The target is hemerythrin from Alphaproteobacteria, possibly a single domain of it: MNEQAIAPGERVVDVRIIDPGVRHTIIQQLFSHLRDGQTLQLVVDHNPRRLKLLLEAGSGGRFSWDDLESGPDVWRVRIGRGGRA

The starting binder is an antibody Fv: VH: DVQLQESGPSLVKPSQTLSLTCSVTGDSIEFDSWSWIRKFPGNRLEYMGYVSDDGETLYNPSLKSRISITRDTSKNQYYLDLNSVTTEDTATYYCANGGGWYWGQGTLVTVSA VL: DIVLTQSPATLSVTPGNSVSLSCRASQSVKNKLHWYQQKSHESPRLLIKYAKNSLSGIPSRFSGSGSGTDFTLSINSVETEDFGMYFCQQVYGSNKTFGGGTKLEIK

Predicted starting complex, target first:
Amino acid sequence: MNEQAIAPGERVVDVRIIDPGVRHTIIQQLFSHLRDGQTLQLVVDHNPRRLKLLLEAGSGGRFSWDDLESGPDVWRVRIGRGGRA
Amino acid sequence: DVQLQESGPSLVKPSQTLSLTCSVTGDSIEFDSWSWIRKFPGNRLEYMGYVSDDGETLYNPSLKSRISITRDTSKNQYYLDLNSVTTEDTATYYCANGGGWYWGQGTLVTVSA
Amino acid sequence: DIVLTQSPATLSVTPGNSVSLSCRASQSVKNKLHWYQQKSHESPRLLIKYAKNSLSGIPSRFSGSGSGTDFTLSINSVETEDFGMYFCQQVYGSNKTFGGGTKLEIK
Repeated sequence: MNEQAIAPGERVVDVRIIDPGVRHTIIQQLFSHLRDGQTLQLVVDHNPRRLKLLLEAGSGGRFSWDDLESGPDVWRVRIGRGGRA
Repeated sequence: DVQLQESGPSLVKPSQTLSLTCSVTGDSIEFDSWSWIRKFPGNRLEYMGYVSDDGETLYNPSLKSRISITRDTSKNQYYLDLNSVTTEDTATYYCANGGGWYWGQGTLVTVSA
Repeated sequence: DIVLTQSPATLSVTPGNSVSLSCRASQSVKNKLHWYQQKSHESPRLLIKYAKNSLSGIPSRFSGSGSGTDFTLSINSVETEDFGMYFCQQVYGSNKTFGGGTKLEIK
């Protein structure tokens, strides 16, 4: 799978247009519906380190997190379920 | 909820340094970029610059000889210093995050003898 | 620096009519253009991000269009609460410059 390409069936969620107050709730809900082997991309305008820590805590480390772009204006990450660390 | 609040003097004499603080509550400043913007009496907005999540700065070229933006992550604050002010620097000063979602209420700074 | 030119400088409108506000960039900023509203004695308020993306809590009468160098903010059926200043901002360059603003006022 190309790191910068959209995988077949992968959703790309532009978080930059979502109210910051509800972002984590929406992302956690989307993550909870991923099947093993499925991924989604998040595009954010804020360093998503807090989100990463939240997902790690909730999954026990059973997820994947691939930084595709790391600021300073845009962060892009691919997250997946069933993780291969 | 994230809140930003500007603080500092409302009156500064010409040739002095204007120093403002932005206090941020509800989130850590470590993970975002943080900007200063000012509005002149004629309702014109001017972007002044930012400090990034890794501590790097970028300044409006028209200000770069006079401006400094710094941060203190332990206090969750970031700062504006504008040197050698003139009456042309009279404006309402705002702090804001890089995404433009959070703004302070603004603080009017008048430069007058 | 990327210069944003907003026109007209002042736009007088009777409530209920629709208007379009222009923002033109001195070079392509792709879709990296935001619109803000600022009413008297208030802080700027995001209306539109990335040229045309509507935001939660912003009335549907506000919409954005354009890409590259020419951008438009449209207000369908202006309401009395809409009067104030409107600014575009580009976030393509490092210096995130604003346009000069358009004042929307009652006719």

The site consists of loop residues R16 to P20, D45 to N47, P72 and D73, helical residues R23, R49 and R50, and strand residues S70 and W75. Target residues carry no prefix, while H: and L: mark the binder's heavy and light chains, each numbered sequentially. All structures and binding effects here are computed, and none is measured.

At the start, CDR-H1 and CDR-H2 face the region around N47, where H:F31 and H:D53 make hydrogen bonds. H:W101 in CDR-H3 lies along I17 to P20, and CDR-L2 meets R16 and I17. Salt bridges join H:D27 to R50, H:E30 to R49, L:K49 to D45 and L:K96 to D73. Each variant is built on and compared with the template, the best design so far, and its edits are kept only if it becomes the new template.

The first variant combines H:Y102I with L:L55A and is flagged for a large predicted loss of affinity. In the template, H:Y102 in CDR-H3 rests against P20, and L:L55 in CDR-L2 against I17. The variant cannot be placed reliably on the target. Both edits shrink side chains that cover nonpolar surface, so either or both could be responsible.

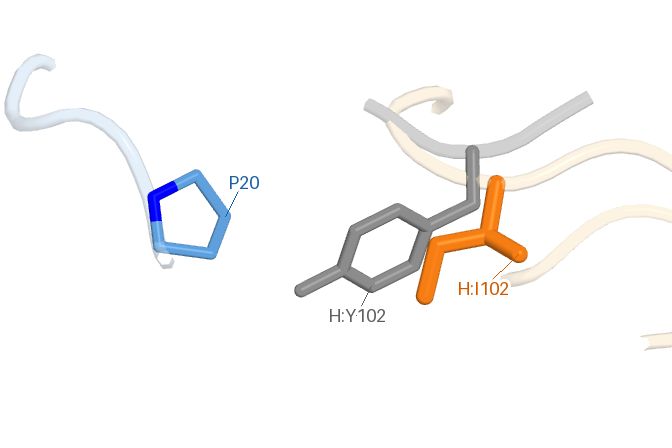
H:Y102I beside target P20, with the old side chain in gray, the new one in orange and the target in blue. These views use one predicted model apiece and draw its polar contacts as dashes; the text goes by what most predictions agree on, which may be fewer bonds.

For H:S28G, the computed verdict is inconsequential. This CDR-H1 position only grazes R50, as serine or as glycine, so the hydroxyl probably contributes little.

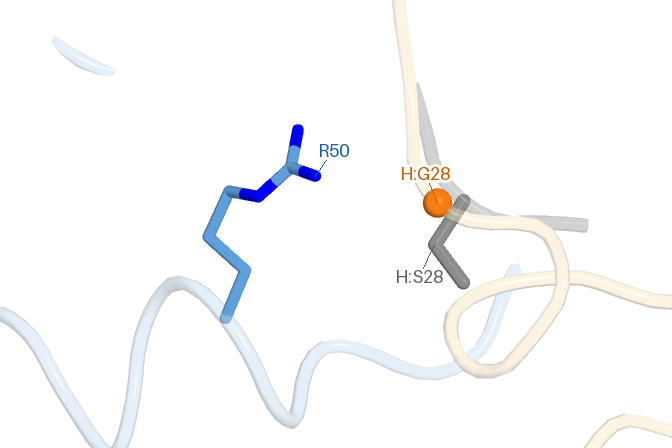
H:S28G near target R50.

After H:D54K, the binder is expected to gain affinity. The CDR-H2 aspartate has no lasting contact with the target, whereas lysine hydrogen-bonds to the backbone of S70. Its long side chain and donor amine plausibly suit a backbone carbonyl that aspartate cannot serve. L:K49 also gains a hydrogen bond to the R16 backbone. This variant becomes the template.

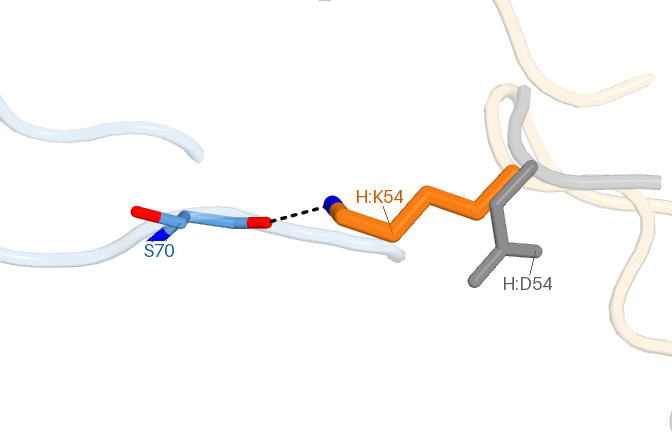
H:D54K and target S70.

What H:Y50G and L:Y50R together produce is much weaker predicted binding. H:Y50 in CDR-H2 brushes P72 and D73, while L:Y50 in CDR-L2 lies against R16 and hydrogen-bonds to it. No dependable arrangement of the complex emerges. Removing one ring and putting a positive charge beside R16 could each be costly, but their effects are not separated.

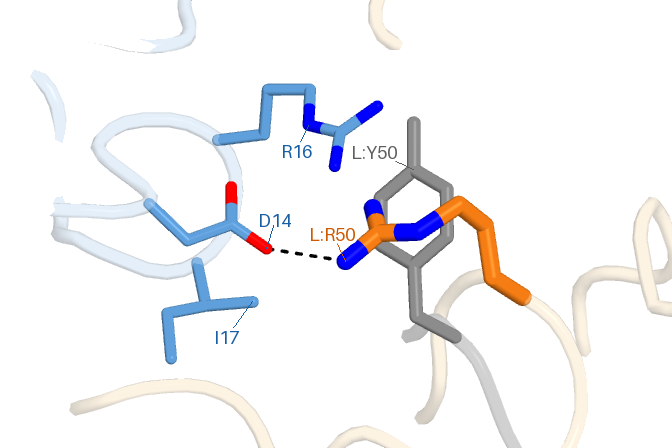
L:Y50R with target D14, R16 and I17.

With H:Y50I alone, modelled engagement with the target likely fades. The light touch on P72 and D73 disappears, as does the salt bridge from L:K96 to D73. The tyrosine may support its neighbours in a way that a shorter, branched side chain cannot.

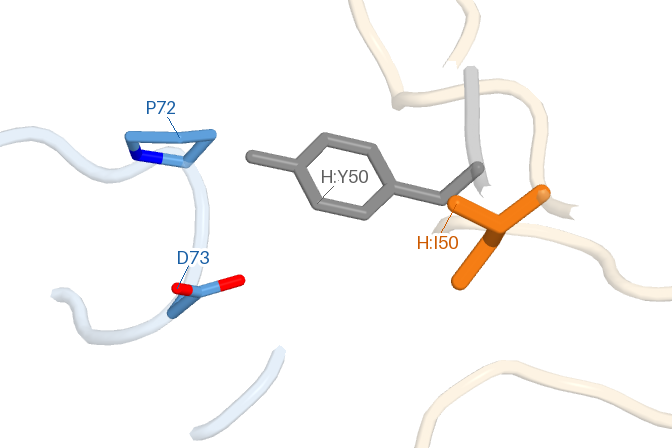
H:Y50I near target P72 and D73.

Engineered into the template, H:G99S is predicted to preserve binding. Serine at this CDR-H3 position sits against D45, which glycine hardly reaches, and H:S33 gains a hydrogen bond to the P72 backbone. However, the framework residue L:K49 loses its bonds to D45 and the R16 backbone. Gains and losses may cancel, and the edit is set aside.

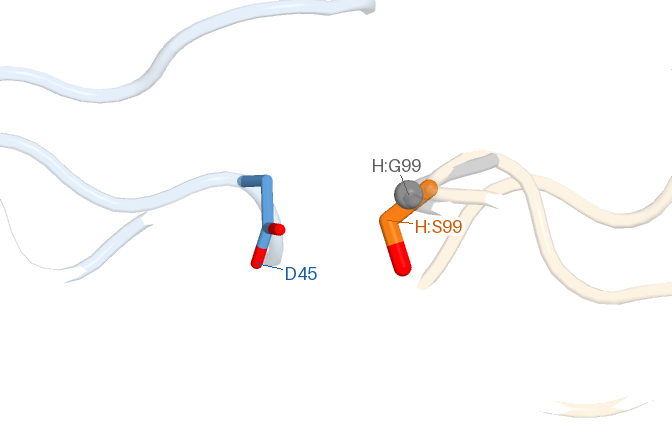
H:G99S beside target D45.

H:D32G raises a flag for a large computed loss of affinity. The CDR-H1 aspartate nestles against H46, and glycine leaves only a faint contact, although the bond from H:S33 to P72 appears again. The contacts hardly explain so large an effect; glycine may also make the loop more flexible.

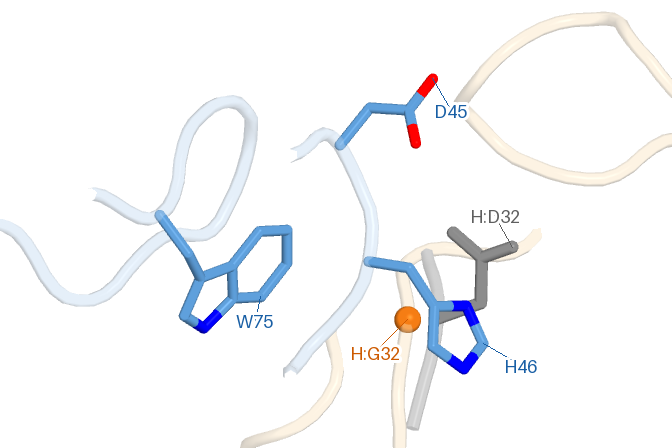
H:D32G with target D45, H46 and W75.

The predicted verdict on H:F31Y with H:G98I is beneficial. Tyrosine keeps the phenylalanine's backbone hydrogen bond to N47 and its contacts with N47, R49 and R50. In CDR-H3, isoleucine reaches D73, where glycine has no regular contact. H:S33 bonds to the P72 backbone, H:S52 settles against P72, and L:K96 draws close to D73. A fuller fit along this loop may explain the gain, though neither edit can be credited alone. Both enter the template.

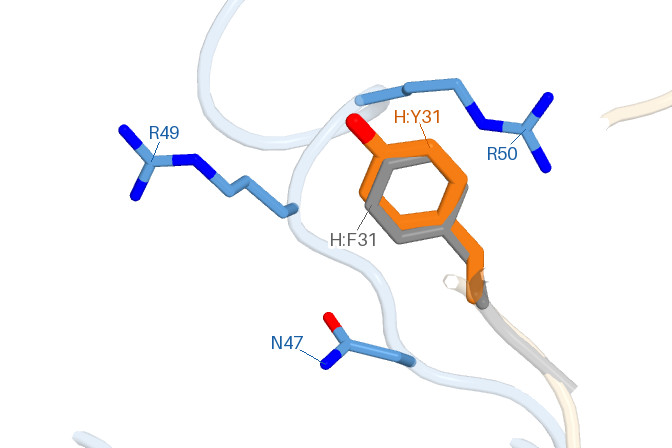
H:F31Y with target N47, R49 and R50.

After H:W101F, the model shows a loss of affinity relative to the template. Tryptophan spans I17 to P20 and hydrogen-bonds to D45, while phenylalanine, smaller and without the indole NH, keeps no consistent contact. H:Y102 also leaves P20, and L:L55 leaves I17. New contacts with R49, P72 and W75 apparently do not compensate.

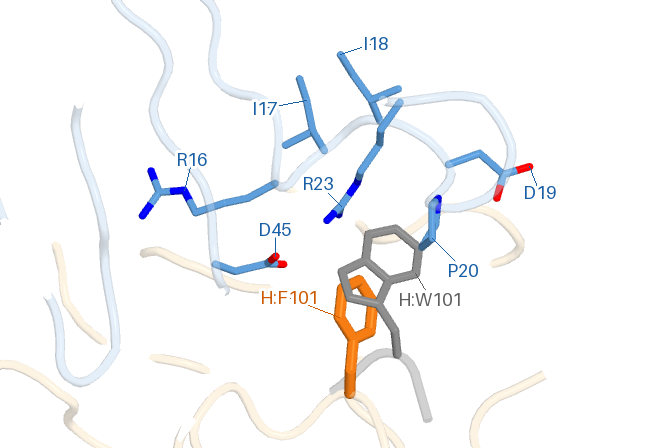
H:W101F with target R16 to P20, R23 and D45.

What H:K54S produces is weaker predicted binding. The hydrogen bond to the S70 backbone vanishes and nothing replaces it. Serine can donate a hydrogen bond but is short, which suggests that this position needs lysine's reach.

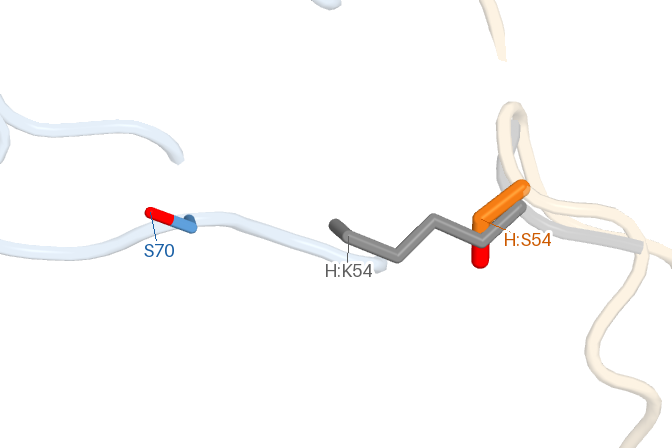
H:K54S and target S70.

The H:D53N variant's engagement is expected to fade sharply. The CDR-H2 aspartate hydrogen-bonds to N47 and touches W75. Asparagine stays against W75 but abandons N47 for the S70 backbone, and H:K54 loses its own bond there. H:Y31 meanwhile trades contact with R50 for a hydrogen bond to R49. Replacing an acceptor oxygen with a donor NH2, and removing the charge, seems to rewire the local network.

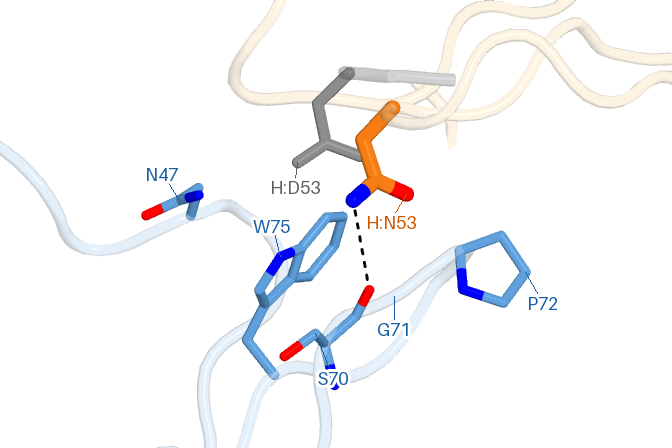
H:D53N with target N47, S70 to P72 and W75.

Introduced into the template, H:I98H leaves modelled binding about the same. Histidine hydrogen-bonds to D73 where isoleucine simply leans on it, but H:S52 loses contact with P72 and L:K96 fits less closely against D73. The polar bond may just offset the looser fit, and isoleucine stays.

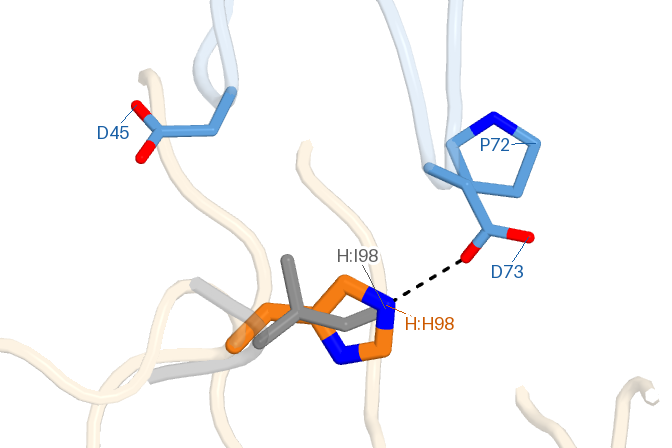
H:I98H with target D45, P72 and D73.

The pair H:W101Y and L:Y50R is flagged for a large predicted drop in affinity. Tyrosine at H:101 still bonds to D45 but no longer covers I17 to P20, and H:Y102 slips off P20. Arginine at L:50 gains a salt bridge to D14, yet loses the hydrogen bond to R16 and places like charges close together. Lost nonpolar contact and repulsion may both contribute.

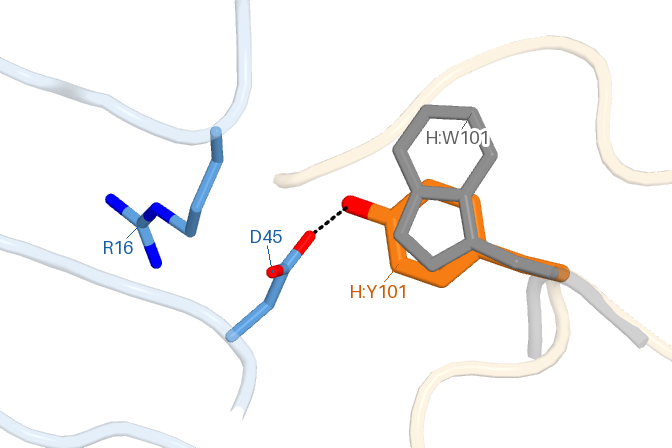
H:W101Y with target R16 and D45, the old binder laid onto the new pose.

H:G99S returns on the current template, and the computed verdict is beneficial. As before, serine meets D45 while L:K49 gives up D45 and the R16 backbone. The contacts do not explain the different outcome, but the template now carries H:Y31 and H:I98, and the adjacent isoleucine may change how the loop accommodates serine. The edit joins the template.

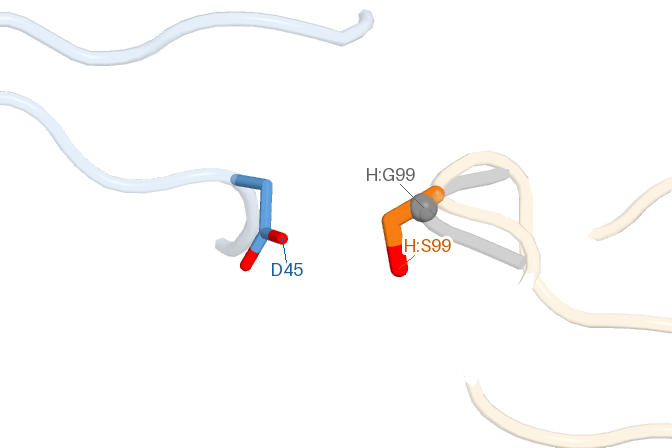
H:G99S beside target D45.

After H:S33A with H:D53L, the binder is expected to lose much of its affinity. The edits remove the side chains that hydrogen-bond to the P72 backbone and to N47, and the variant finds no credible placement. Leucine is a likely culprit, since even asparagine fares badly at H:53, but alanine's share is unknown.

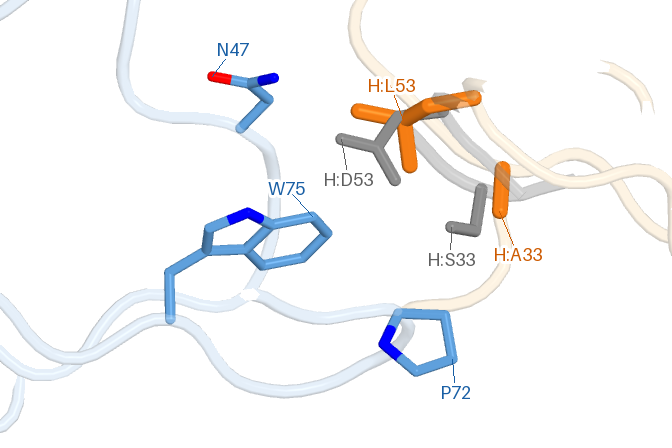
H:D53L and H:S33A with target N47, P72 and W75.

What H:S33V produces is tighter predicted binding. Valine in CDR-H1 gives up serine's hydrogen bond and lies against P72 instead, while H:I98 and L:K96 ease away from D73, the lysine keeping its salt bridge. Covering the nonpolar proline ring appears to be worth more than the bond. This variant becomes the template.

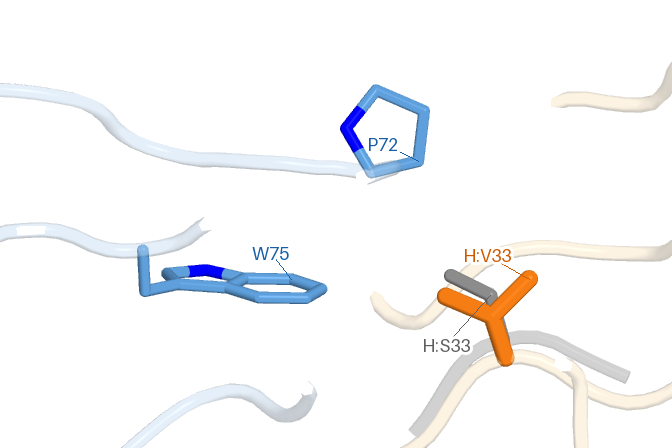
H:S33V with target P72 and W75.

With H:Y50T and H:S99W, modelled engagement likely fades steeply. Threonine loses the tyrosine's contact with P72. Tryptophan keeps serine's contact with D45, bonds to its backbone and reaches D73, but H:D32 leaves H46 and H:W101 loses a hydrogen bond to the R16 backbone. The bulky ring may displace its neighbours, though losing H:Y50 is also unfavorable in the earlier isoleucine variant.

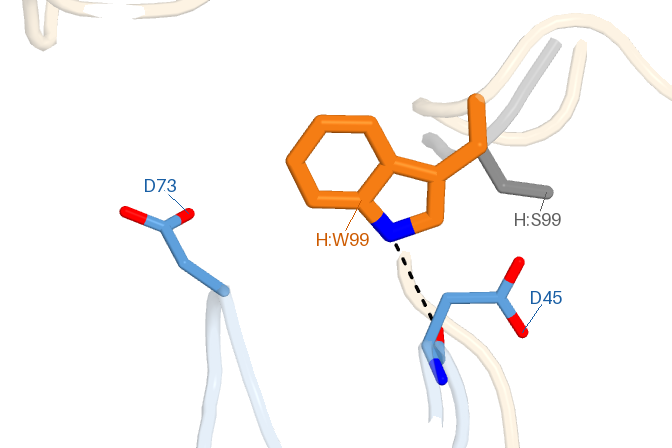
H:S99W with target D45 and D73.

The best design carries H:F31Y, H:S33V, H:D54K, H:G98I and H:G99S. It is predicted to bind far better than the starting antibody, with a confidently modelled interface.

Its sequence is: VH: DVQLQESGPSLVKPSQTLSLTCSVTGDSIEYDVWSWIRKFPGNRLEYMGYVSDKGETLYNPSLKSRISITRDTSKNQYYLDLNSVTTEDTATYYCANISGWYWGQGTLVTVSA VL: DIVLTQSPATLSVTPGNSVSLSCRASQSVKNKLHWYQQKSHESPRLLIKYAKNSLSGIPSRFSGSGSGTDFTLSINSVETEDFGMYFCQQVYGSNKTFGGGTKLEIK

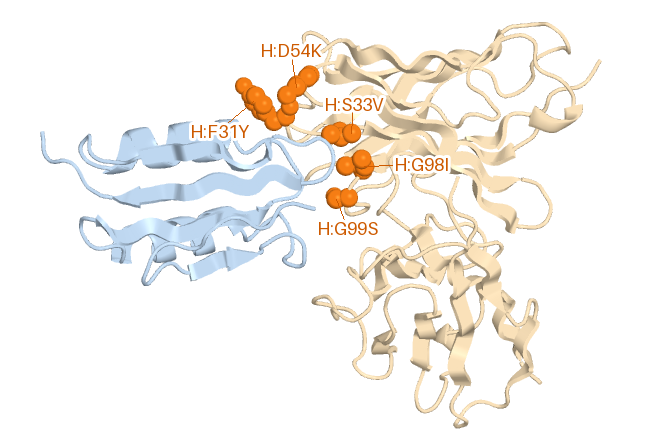
The final complex, with the target in pale blue, the binder in pale orange and the side chains that differ from the start as orange spheres.

For this target, the predictions favor a large aromatic with a hydrogen-bond donor at H:101, where tryptophan covers I17 to P20 and bonds to D45. They favor aspartate at H:32 against H46 and at H:53 against N47, and lysine's long reach from H:54 to the S70 backbone. P72 is best met by valine at H:33 and the ring of H:Y50. Serine at H:99 helps once H:Y31 and H:I98 are present, and H:98 accepts histidine as well as isoleucine. H:Y102, L:Y50 and L:L55 are sensible to keep, although they are changed only in pairs of edits.

The predictions disfavor smaller side chains at H:32, H:50, H:54 and H:101, and loss of the carboxylate at H:53. With less certainty, they warn against arginine next to R16 and a bulky ring at H:99. A new hydrogen bond or salt bridge is no guarantee of a predicted gain, so each edit should also be judged by what its neighbours lose.